The binder covers a patch of Intraflagellar transport protein 25 homolog where aromatic and aliphatic side chains from strands and loops lie beside loop residues bearing acids and amides. It is an antibody Fv, and its residues are always marked heavy or light; unmarked residues belong to the target. Numbering is sequential along each chain. All structures and outcomes here are computed predictions, with no binding measured.

Target sequence: MFDVALKSAGAQVVLATSSDANYPPENIIDGDQETFWASTGLFPQEFIVTFSSMMSLQRIEIACFNVKKISFQTSKETEPLNFEDVLEKELDATDNTLQQEEFPVNNKRATHLRVIIESGYDHFVSVHRLSINGNAIHG

Starting design: VH: QVQLVQSGAEVKKPGSSVKVSCKASGYTFENYIISWVRQAPGQGLEWIGGIWVAFGIINYNAKFQGRVTITVDKSTTTAYMELSSLRSEDTAVYFCARTPPLLTPNSKEVWGQGTTVTVSS VL: DIQMTQSPSSLSASVGDRVTITCKASQSIKKKLAWYQQKPGKAPKFLIYAASSLLSGVPDRFSGSGSGTDFTLTISSLQPEDFATYFCQQYYSARRTFGQGTKLEIK

A model of the two together, with the target as the first chain:
């Protein structure tokens, strides 16, 4: 088991619906507790992470702020296309503190993860870390 | 490396104000929360307020709301705490502290050296 | 604001003793509780976050437990350097609050 979403493990953020030069979407997966991605537009906001190869996903962990409705989708294709739904949750509001959430997934095979933030508790959201416990397939 | 250096000790009269500075260095200033905490002689810790610098989100302990103002100057990486309408019970050591919003086992909370504020007539 | 109540306010113990300090929140804070150690004339030292997670470099004789409103700090075998004042702090809200402290003294 390792964090398959880390940039150092070969993962990349291949799409984000907004980008601020000071808070770019790559910060979601850099493994640095200090950095974050901040949205600059209206809902929905989303980003796509492409793994270095096909992975088996066991647990998704996210540290974020102002997120209300969030959903996760995966694709097994070479390109980030033909996503299928995995889960959808409404997160509790916090009193100006980070939301830290974890979601077990049942050995889900994927080459891409799409994270969709459908709504929030304020006009912006931030994502401070996405971590995914998993294994490489065909390794 | 990571340092918080506070301004020097102050002696104030009741009814006046004090503004304590906290100069930060060695890290990306806006990615952290800066908190202010005081400790009266022989007493426990009292959280005054804090600022999540990147978002400009300021929170105050209800006890101090209306008397305290927390500000930052990002260009000098300095945080300020101003307490007005001083009373003798405000005599304390005032600390600033830096905390990451996301805690991990390797997180480091860094404290300033403290600033003694004495309020006496 | 969320009130944090520590018990006891002071405690006498000997080197080698097992010590338990409790902290109670006025409302659920889930696991958003920190423990601090403070020695006279020094800034507080961060020991535990998330009720039970030790910071790197904290001896494993320290442990924390609890969720919701009731939390415990345990020192399994006291050492001479452990005599200090201990504070809990909730960070469930950004308007953080400390407990009143527990002074741990040598018997």
């Amino acid at each position: 088991m390792f964090d398959v979403a880390l940039k150092s493990a070969g993962a990349q953020v291949v799409l984000a619906t907004s980008s601020d030069a000071n808070y770019p979407p790559e910060n979601i997966i850099d493994g640095d507790q200090e950095t974050f991605w901040a949205s600059t537009g209206l809902f929905p906001q989303e980003f796509i992470v492409t793994f270095s190869s096909m992975m088996s996903l066991q647990r998704i962990e996210i540290a974020c702020f102002n997120v209300k409705k969030i959903s996760f989708q995966t694709s097994k294709e070479t390109e980030p296309l033909n996503f299928e739904d995995v889960l959808e949750k409404e997160l509790d509001a916090t009193d100006n503190t980070l939301q830290q959430e974890e979601f077990p997934v049942n050995n889900k095979r994927a080459t891409h993860l799409r994270v969709i933030i459908e709504s929030g508790y304020d006009h912006f959201v931030s994502v401070h870390r996405l971590s995914i416990n998993g294994n490489a397939i065909h390794g | 490396q990571v340092q918080l250096v506070q301004s020097g000790a102050e002696v104030k009269k009741p009814g006046s104000s004090v503004k304590v500075s906290c100069k930060a260095s060695g890290y990306t200033f806006e990615n952290y929360i800066i908190s202010w905490v005081r400790q009266a002689p022989g007493q426990g810790l009292e959280w005054i307020g804090g600022i999540w610098v990147a978002f400009g989100i300021i929170n105050y302990n209800a006890k101090f709301q209306g008397r305290v103002t927390i500000t930052v100057d990002k260009s000098t990486t300095t945080a300020y705490m101003e307490l007005s309408s001083l009373r003798s019970e405000d005599t304390a050591v005032y600390f600033c502290a830096r905390t990451p919003p996301l805690l991990t086992p390797n997180s480091k909370e860094v404290w300033g050296q403290g600033t003694t504020v004495t309020v006496s007539s | 604001d969320i009130q944090m109540t520590q018990s006891p306010s002071s405690l006498s113990a000997s080197v080698g003793d097992r010590v338990t300090i409790t902290c109670k929140a006025s409302q659920s804070i889930k696991k958003k509780l920190a423990w601090y150690q403070q020695k006279p004339g020094k800034a507080p030292k961060f020991l535990i976050y998330a009720a039970s997670s030790l910071l790197s470099g904290v001896p494993d004789r320290f442990s924390g437990s609890g969720s919701g409103t009731d939390f415990t700090l345990t020192i399994s075998s006291l050492q001479p350097e452990d005599f200090a004042t201990y504070f809990c702090q909730q960070y469930y809200s950004a308007r953080r609050t400390f407990g009143q402290g527990t002074k741990l003294e040598i018997k």

Candidate 1 combines heavy F55->V and heavy T104->S. Heavy F55, in CDR-H2, rests against F36, F65 and F124, while heavy T104, in CDR-H3, touches Q33 and hydrogen-bonds to it. Introduced into this binder, the pair is a large setback for predicted binding. The variant cannot be placed reliably on the target. Valine is probably too small to span the aromatic cluster, though the serine may share the blame.

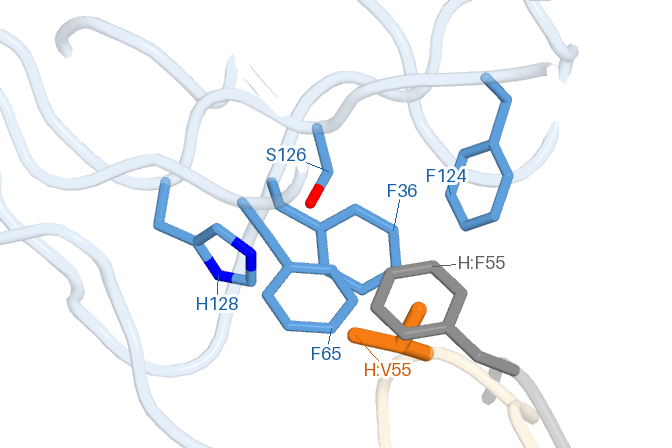
Heavy F55->V beside F36, F65 and F124, with the old side chain gray, the new one orange and target residues blue. In every panel, a dashed line is a polar contact in that particular model; a bond that most other predictions lack is treated as absent in the text.

Candidate 2 is heavy W52->L, at a CDR-H2 tryptophan that lies against F65, L98 and H128. All told, the variant is predicted to bind the target far more weakly. No dependable bound arrangement emerges. Leucine is also hydrophobic, so the site seems to need the breadth of the indole ring as well.

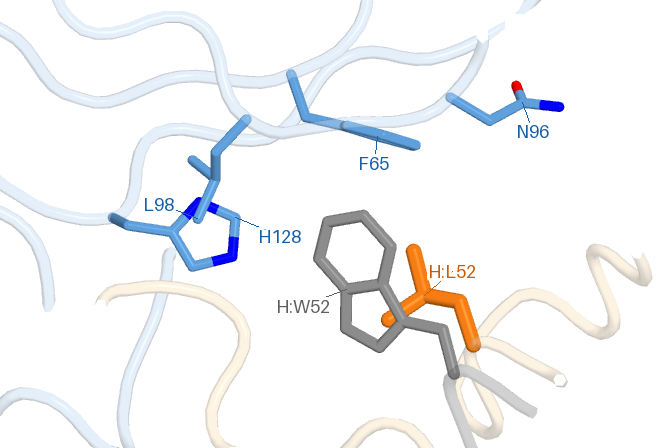
Heavy W52->L with F65, N96, L98 and H128.

Candidate 3 makes two CDR-H3 changes, heavy P101->L and heavy N106->L. The proline sits against L98, and the asparagine only grazes Q33. This variant is expected to associate less readily than the running best. Heavy L101 still meets L98 and heavy L106 has no lasting contact, but heavy F55 loses F65 and heavy T104 loses its hydrogen bond to Q33. Removing a rigid proline or a polar asparagine may reshape the loop and shift its neighbors.

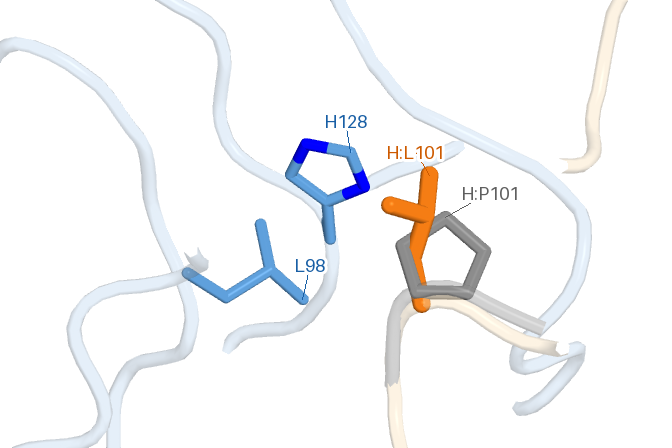
Heavy P101->L near L98 and H128.

Candidate 4 is heavy A54->R, where a CDR-H2 methyl group touches F36. Of the two, the running best and this variant, the better predicted binder is the running best, by far. The variant has no trustworthy placement. A long, charged side chain probably cannot fit where alanine sits close against an aromatic ring.

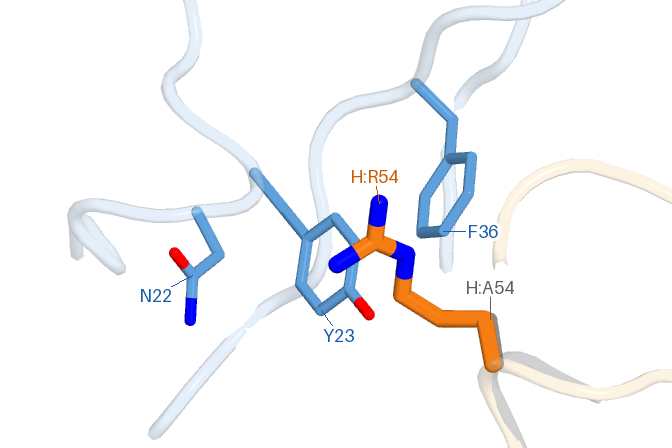
Heavy A54->R near N22, Y23 and F36, with the variant superimposed on the earlier design's pose.

Candidate 5 is light R95->F, at a CDR-L3 arginine that just brushes the target's D95. The computed verdict on binding is detrimental. Phenylalanine brushes D95 too, and heavy P100 gains contact with Q33, but light S93 loses its hydrogen bond to D95. A positive charge near this aspartate may help hold the two loops together even with little direct contact.

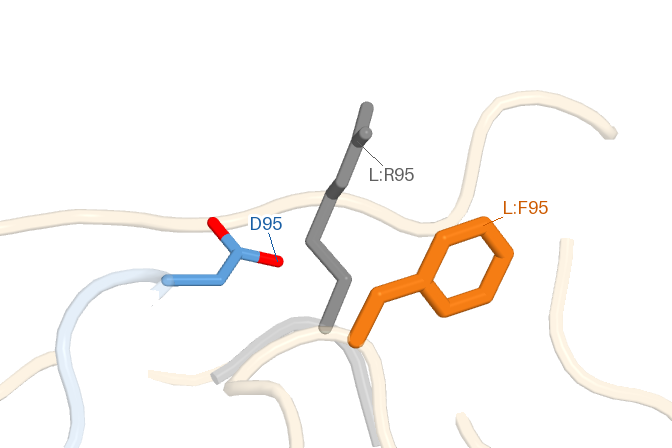
Light R95->F beside the target's D95.

Candidate 6 pairs heavy W52->L with light K32->V. The tryptophan contacts F65, L98 and H128, and the CDR-L1 lysine hydrogen-bonds to Q100. Together, the changes are a severe setback for modelled binding. The complex is too uncertain to yield contacts. Since heavy W52->L already does great harm alone, this says little about the valine, except that it provides no rescue.

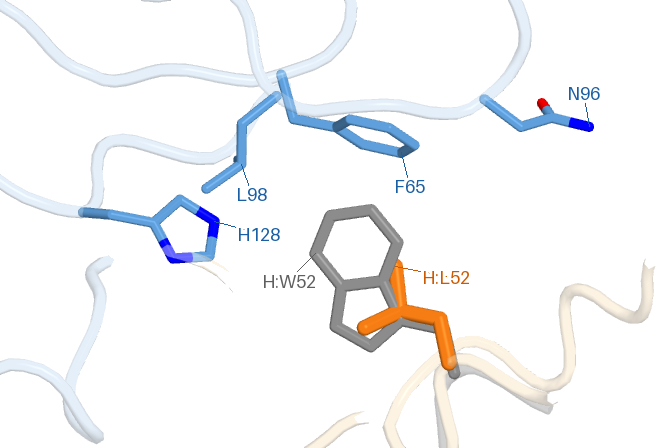
Heavy W52->L among F65, N96, L98 and H128.

Candidate 7 alters CDR-L3 with light Y92->H and light A94->N. The tyrosine's backbone hydrogen-bonds to T97; the alanine forms a backbone-to-backbone hydrogen bond with D95 and nestles against N96. Overall, the variant is predicted to bind much more weakly. It settles into no clear position. Backbone bonds require close approach, which a larger side chain could obstruct, but neither change is tested alone.

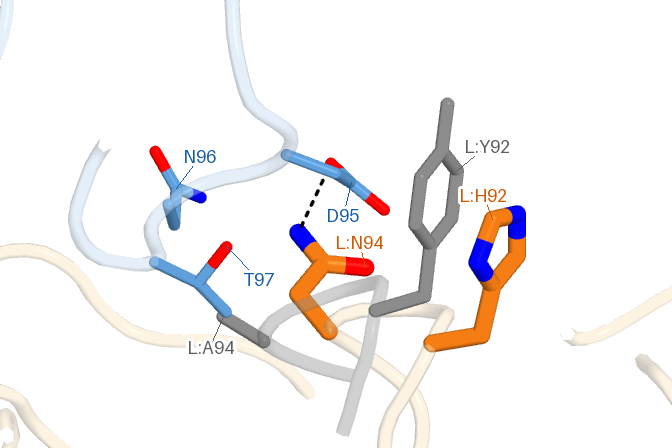
Light A94->N and light Y92->H along D95, N96 and T97.

Candidate 8 is heavy I57->Q, at a CDR-H2 isoleucine lying against F65 and N96. The variant is expected to associate far less readily than the running best. Glutamine keeps contact with N96 and adds a hydrogen bond to it, but no longer touches F65. Nonpolar cover for that ring appears to be worth more than the added polar bond.

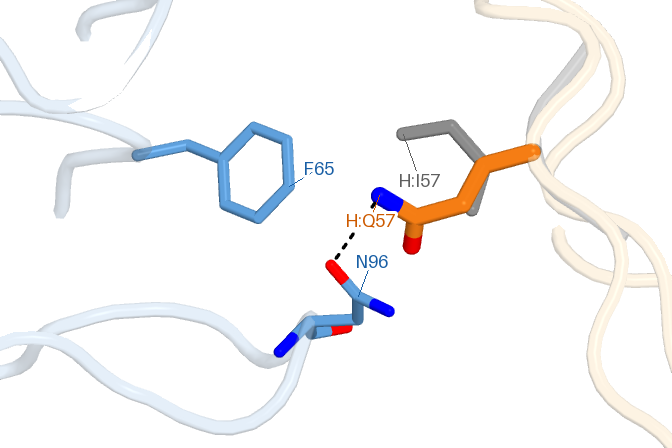
Heavy I57->Q with F65 and N96.

Candidate 9 combines heavy G56->D and light K32->Y. The CDR-H2 glycine has no persistent target contact, and the lysine hydrogen-bonds to Q100. Between the running best and this variant, the better predicted binder is the variant. Heavy D56 makes no stable contact either, and light Y32 merely skims Q100, so the contacts do not explain the gain. Both changes carry forward into the new running best.

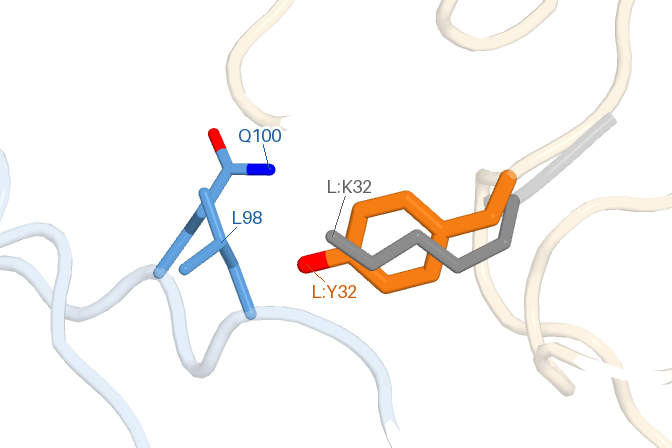
Light K32->Y near L98 and Q100.

Candidate 10 adds heavy N31->H and light K30->R. The CDR-H1 asparagine touches E34 and hydrogen-bonds to its backbone. The CDR-L1 lysine, salt-bridged to D92 at the start, has no steady partner in the running best. For predicted binding, the verdict is roughly inconsequential. Heavy H31 stays against E34 without the hydrogen bond, and light R30 grazes Q100 and E101. That bond may be dispensable, unless the two effects cancel. Neither change is kept.

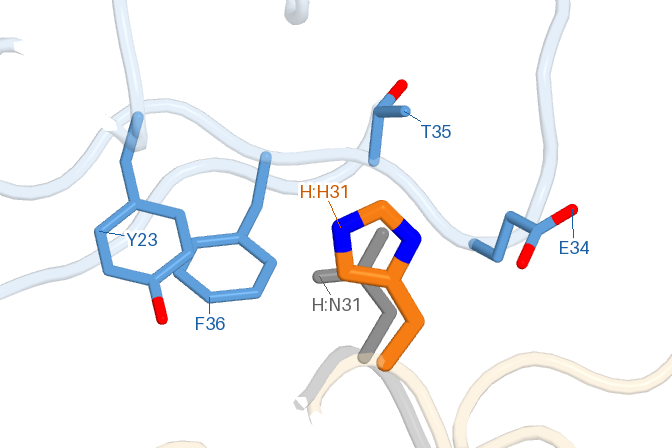
Heavy N31->H with Y23, E34, T35 and F36.

Candidate 11 tries heavy N59->T with heavy P101->M. The CDR-H2 asparagine touches and hydrogen-bonds to N96, and the proline meets L98. In this binder, the pair is a setback for predicted binding. Heavy T59 hardly reaches N96, and heavy M101 lies against H128 instead of L98. Either the lost hydrogen bond or the missing proline could account for the decline.

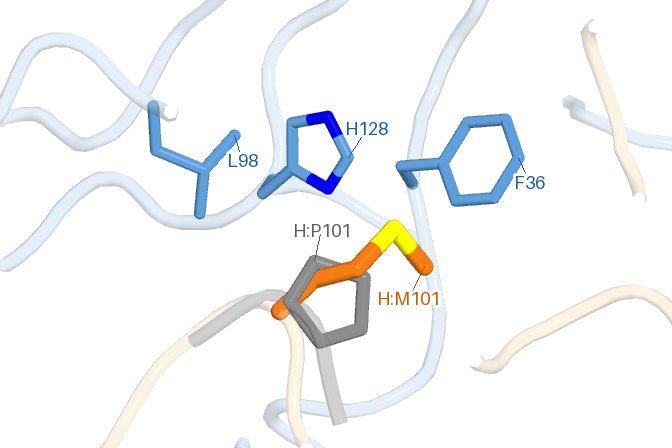
Heavy P101->M near F36, L98 and H128.

Candidate 12 joins heavy P101->L and light A94->N, replacing the proline on L98 and the alanine that meets N96 and the D95 backbone. Taken as a whole, the variant is computed to bind far more weakly. Its position on the target is unresolved. The drop is larger than in candidate 3, which also has heavy L101, casting suspicion on light N94, although the backgrounds and partner changes differ.

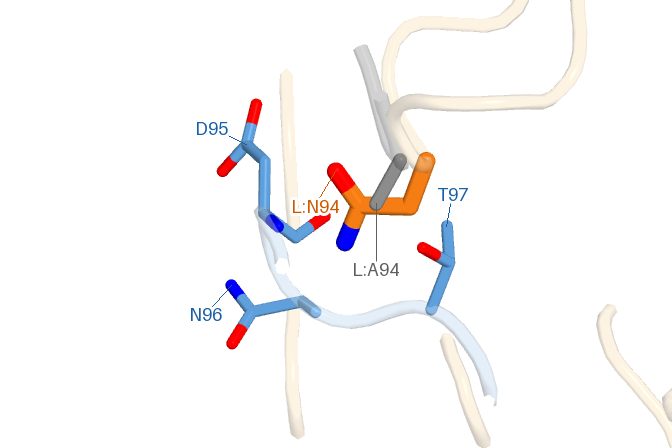
Light A94->N beside D95, N96 and T97.

Candidate 13 changes CDR-H1 with heavy E30->D and heavy Y32->H. In the running best, the glutamate only brushes Y23, while the tyrosine rests on E34 and hydrogen-bonds to it. The variant is expected to associate more readily than the running best. Both new residues keep those same contacts. Elsewhere, heavy N31 gains contact with F36 and a hydrogen bond to H128, and heavy W52 reaches N96. The smaller side chains may let the heavy chain settle closer, though their shares cannot be separated. Both carry forward.

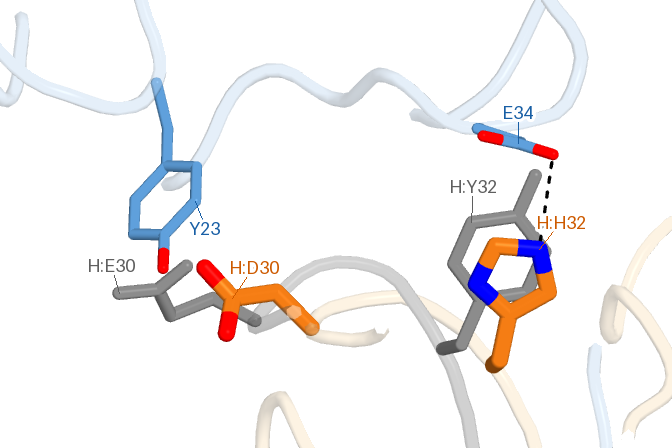
Heavy Y32->H and heavy E30->D with Y23 and E34.

Candidate 14 is heavy F29->K, at a CDR-H1 phenylalanine with no consistent target contact. Of the running best and this variant, the prediction favors the variant as the better binder. The lysine forms a salt bridge with the target's D32 and lies against T35, while heavy H32 loses its hydrogen bond and packing with E34. The new charge pair on this acidic loop plausibly outweighs that loss. The change carries forward.

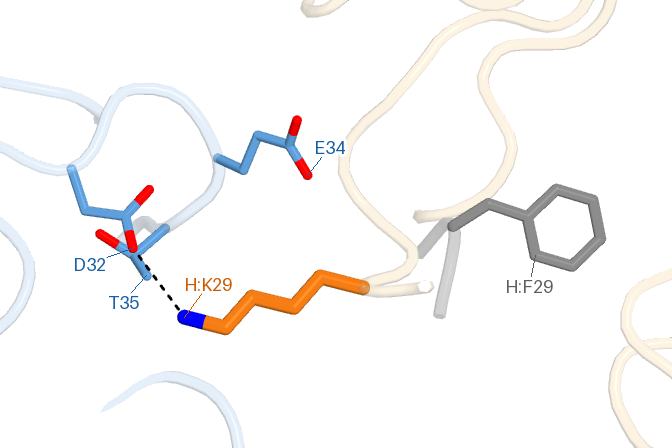
Heavy F29->K near the target's D32, E34 and T35, with the old binder superimposed on the new pose.

Candidate 15 combines heavy F55->T and light A94->N. The phenylalanine now contacts F36, F65, F124 and H128, and the alanine still meets D95 and N96. The computed verdict on binding is strongly detrimental. No reliable complex is found, and the running best stands. Losing the ring and crowding the D95 loop are both plausible causes. Every candidate altering either position fares far worse, but always with a second change present.

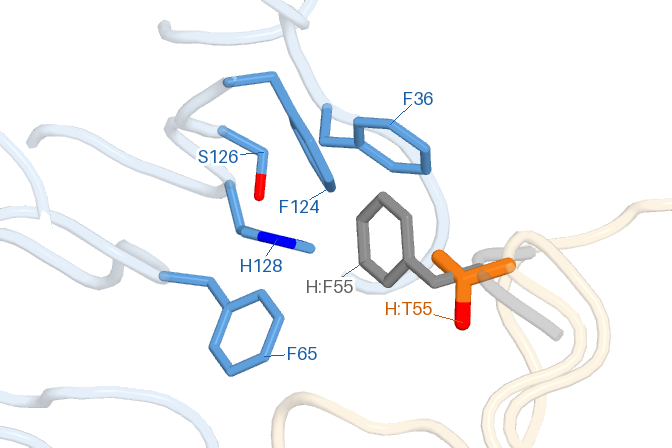
Heavy F55->T near F36, F65, F124 and H128, with the variant superimposed on the earlier design's pose.

The best design overall is candidate 14, carrying heavy F29->K, heavy E30->D, heavy Y32->H, heavy G56->D and light K32->Y. It is predicted to bind far better than the starting design, and its interface is modelled with confidence.

Final design: VH: QVQLVQSGAEVKKPGSSVKVSCKASGYTKDNHIISWVRQAPGQGLEWIGGIWVAFDIINYNAKFQGRVTITVDKSTTTAYMELSSLRSEDTAVYFCARTPPLLTPNSKEVWGQGTTVTVSS VL: DIQMTQSPSSLSASVGDRVTITCKASQSIKKYLAWYQQKPGKAPKFLIYAASSLLSGVPDRFSGSGSGTDFTLTISSLQPEDFATYFCQQYYSARRTFGQGTKLEIK

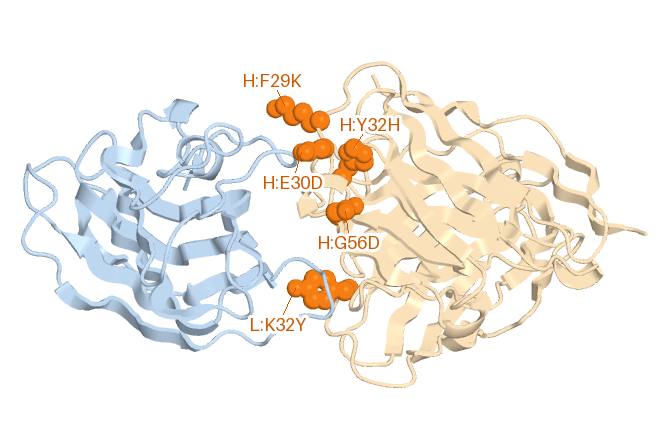
The whole final complex, with the target pale blue, the binder pale orange and side chains that differ from the start as orange spheres.

Against this target, the predictions favor a hydrophobic center over F36, F65, L98 and F124: broad aromatics at heavy 52 and heavy 55, a small residue at heavy 54 and a nonpolar one at heavy 57. Heavy P101 and heavy L102 extend the cover of L98.

Around that center, they favor polar partners for the target's loops. Heavy K29 pairs with the target's D32, heavy R98 pairs with E34, and heavy T104 and heavy S107 hydrogen-bond to Q33. Heavy D30 bonds to Y23 and is favored jointly with heavy H32; heavy D56 and light Y32 are likewise supported only as a pair. The loop from D95 to T97 is held by heavy N59, light S93 and the backbones of light Y92 and light A94, with light R95 nearby.

The predictions argue against shrinking the central aromatics, putting bulk and charge at heavy 54, making heavy 57 polar or trading light R95 for a nonpolar ring. On evidence from paired changes alone, they also favor keeping proline at heavy 101 and a small side chain at light 94.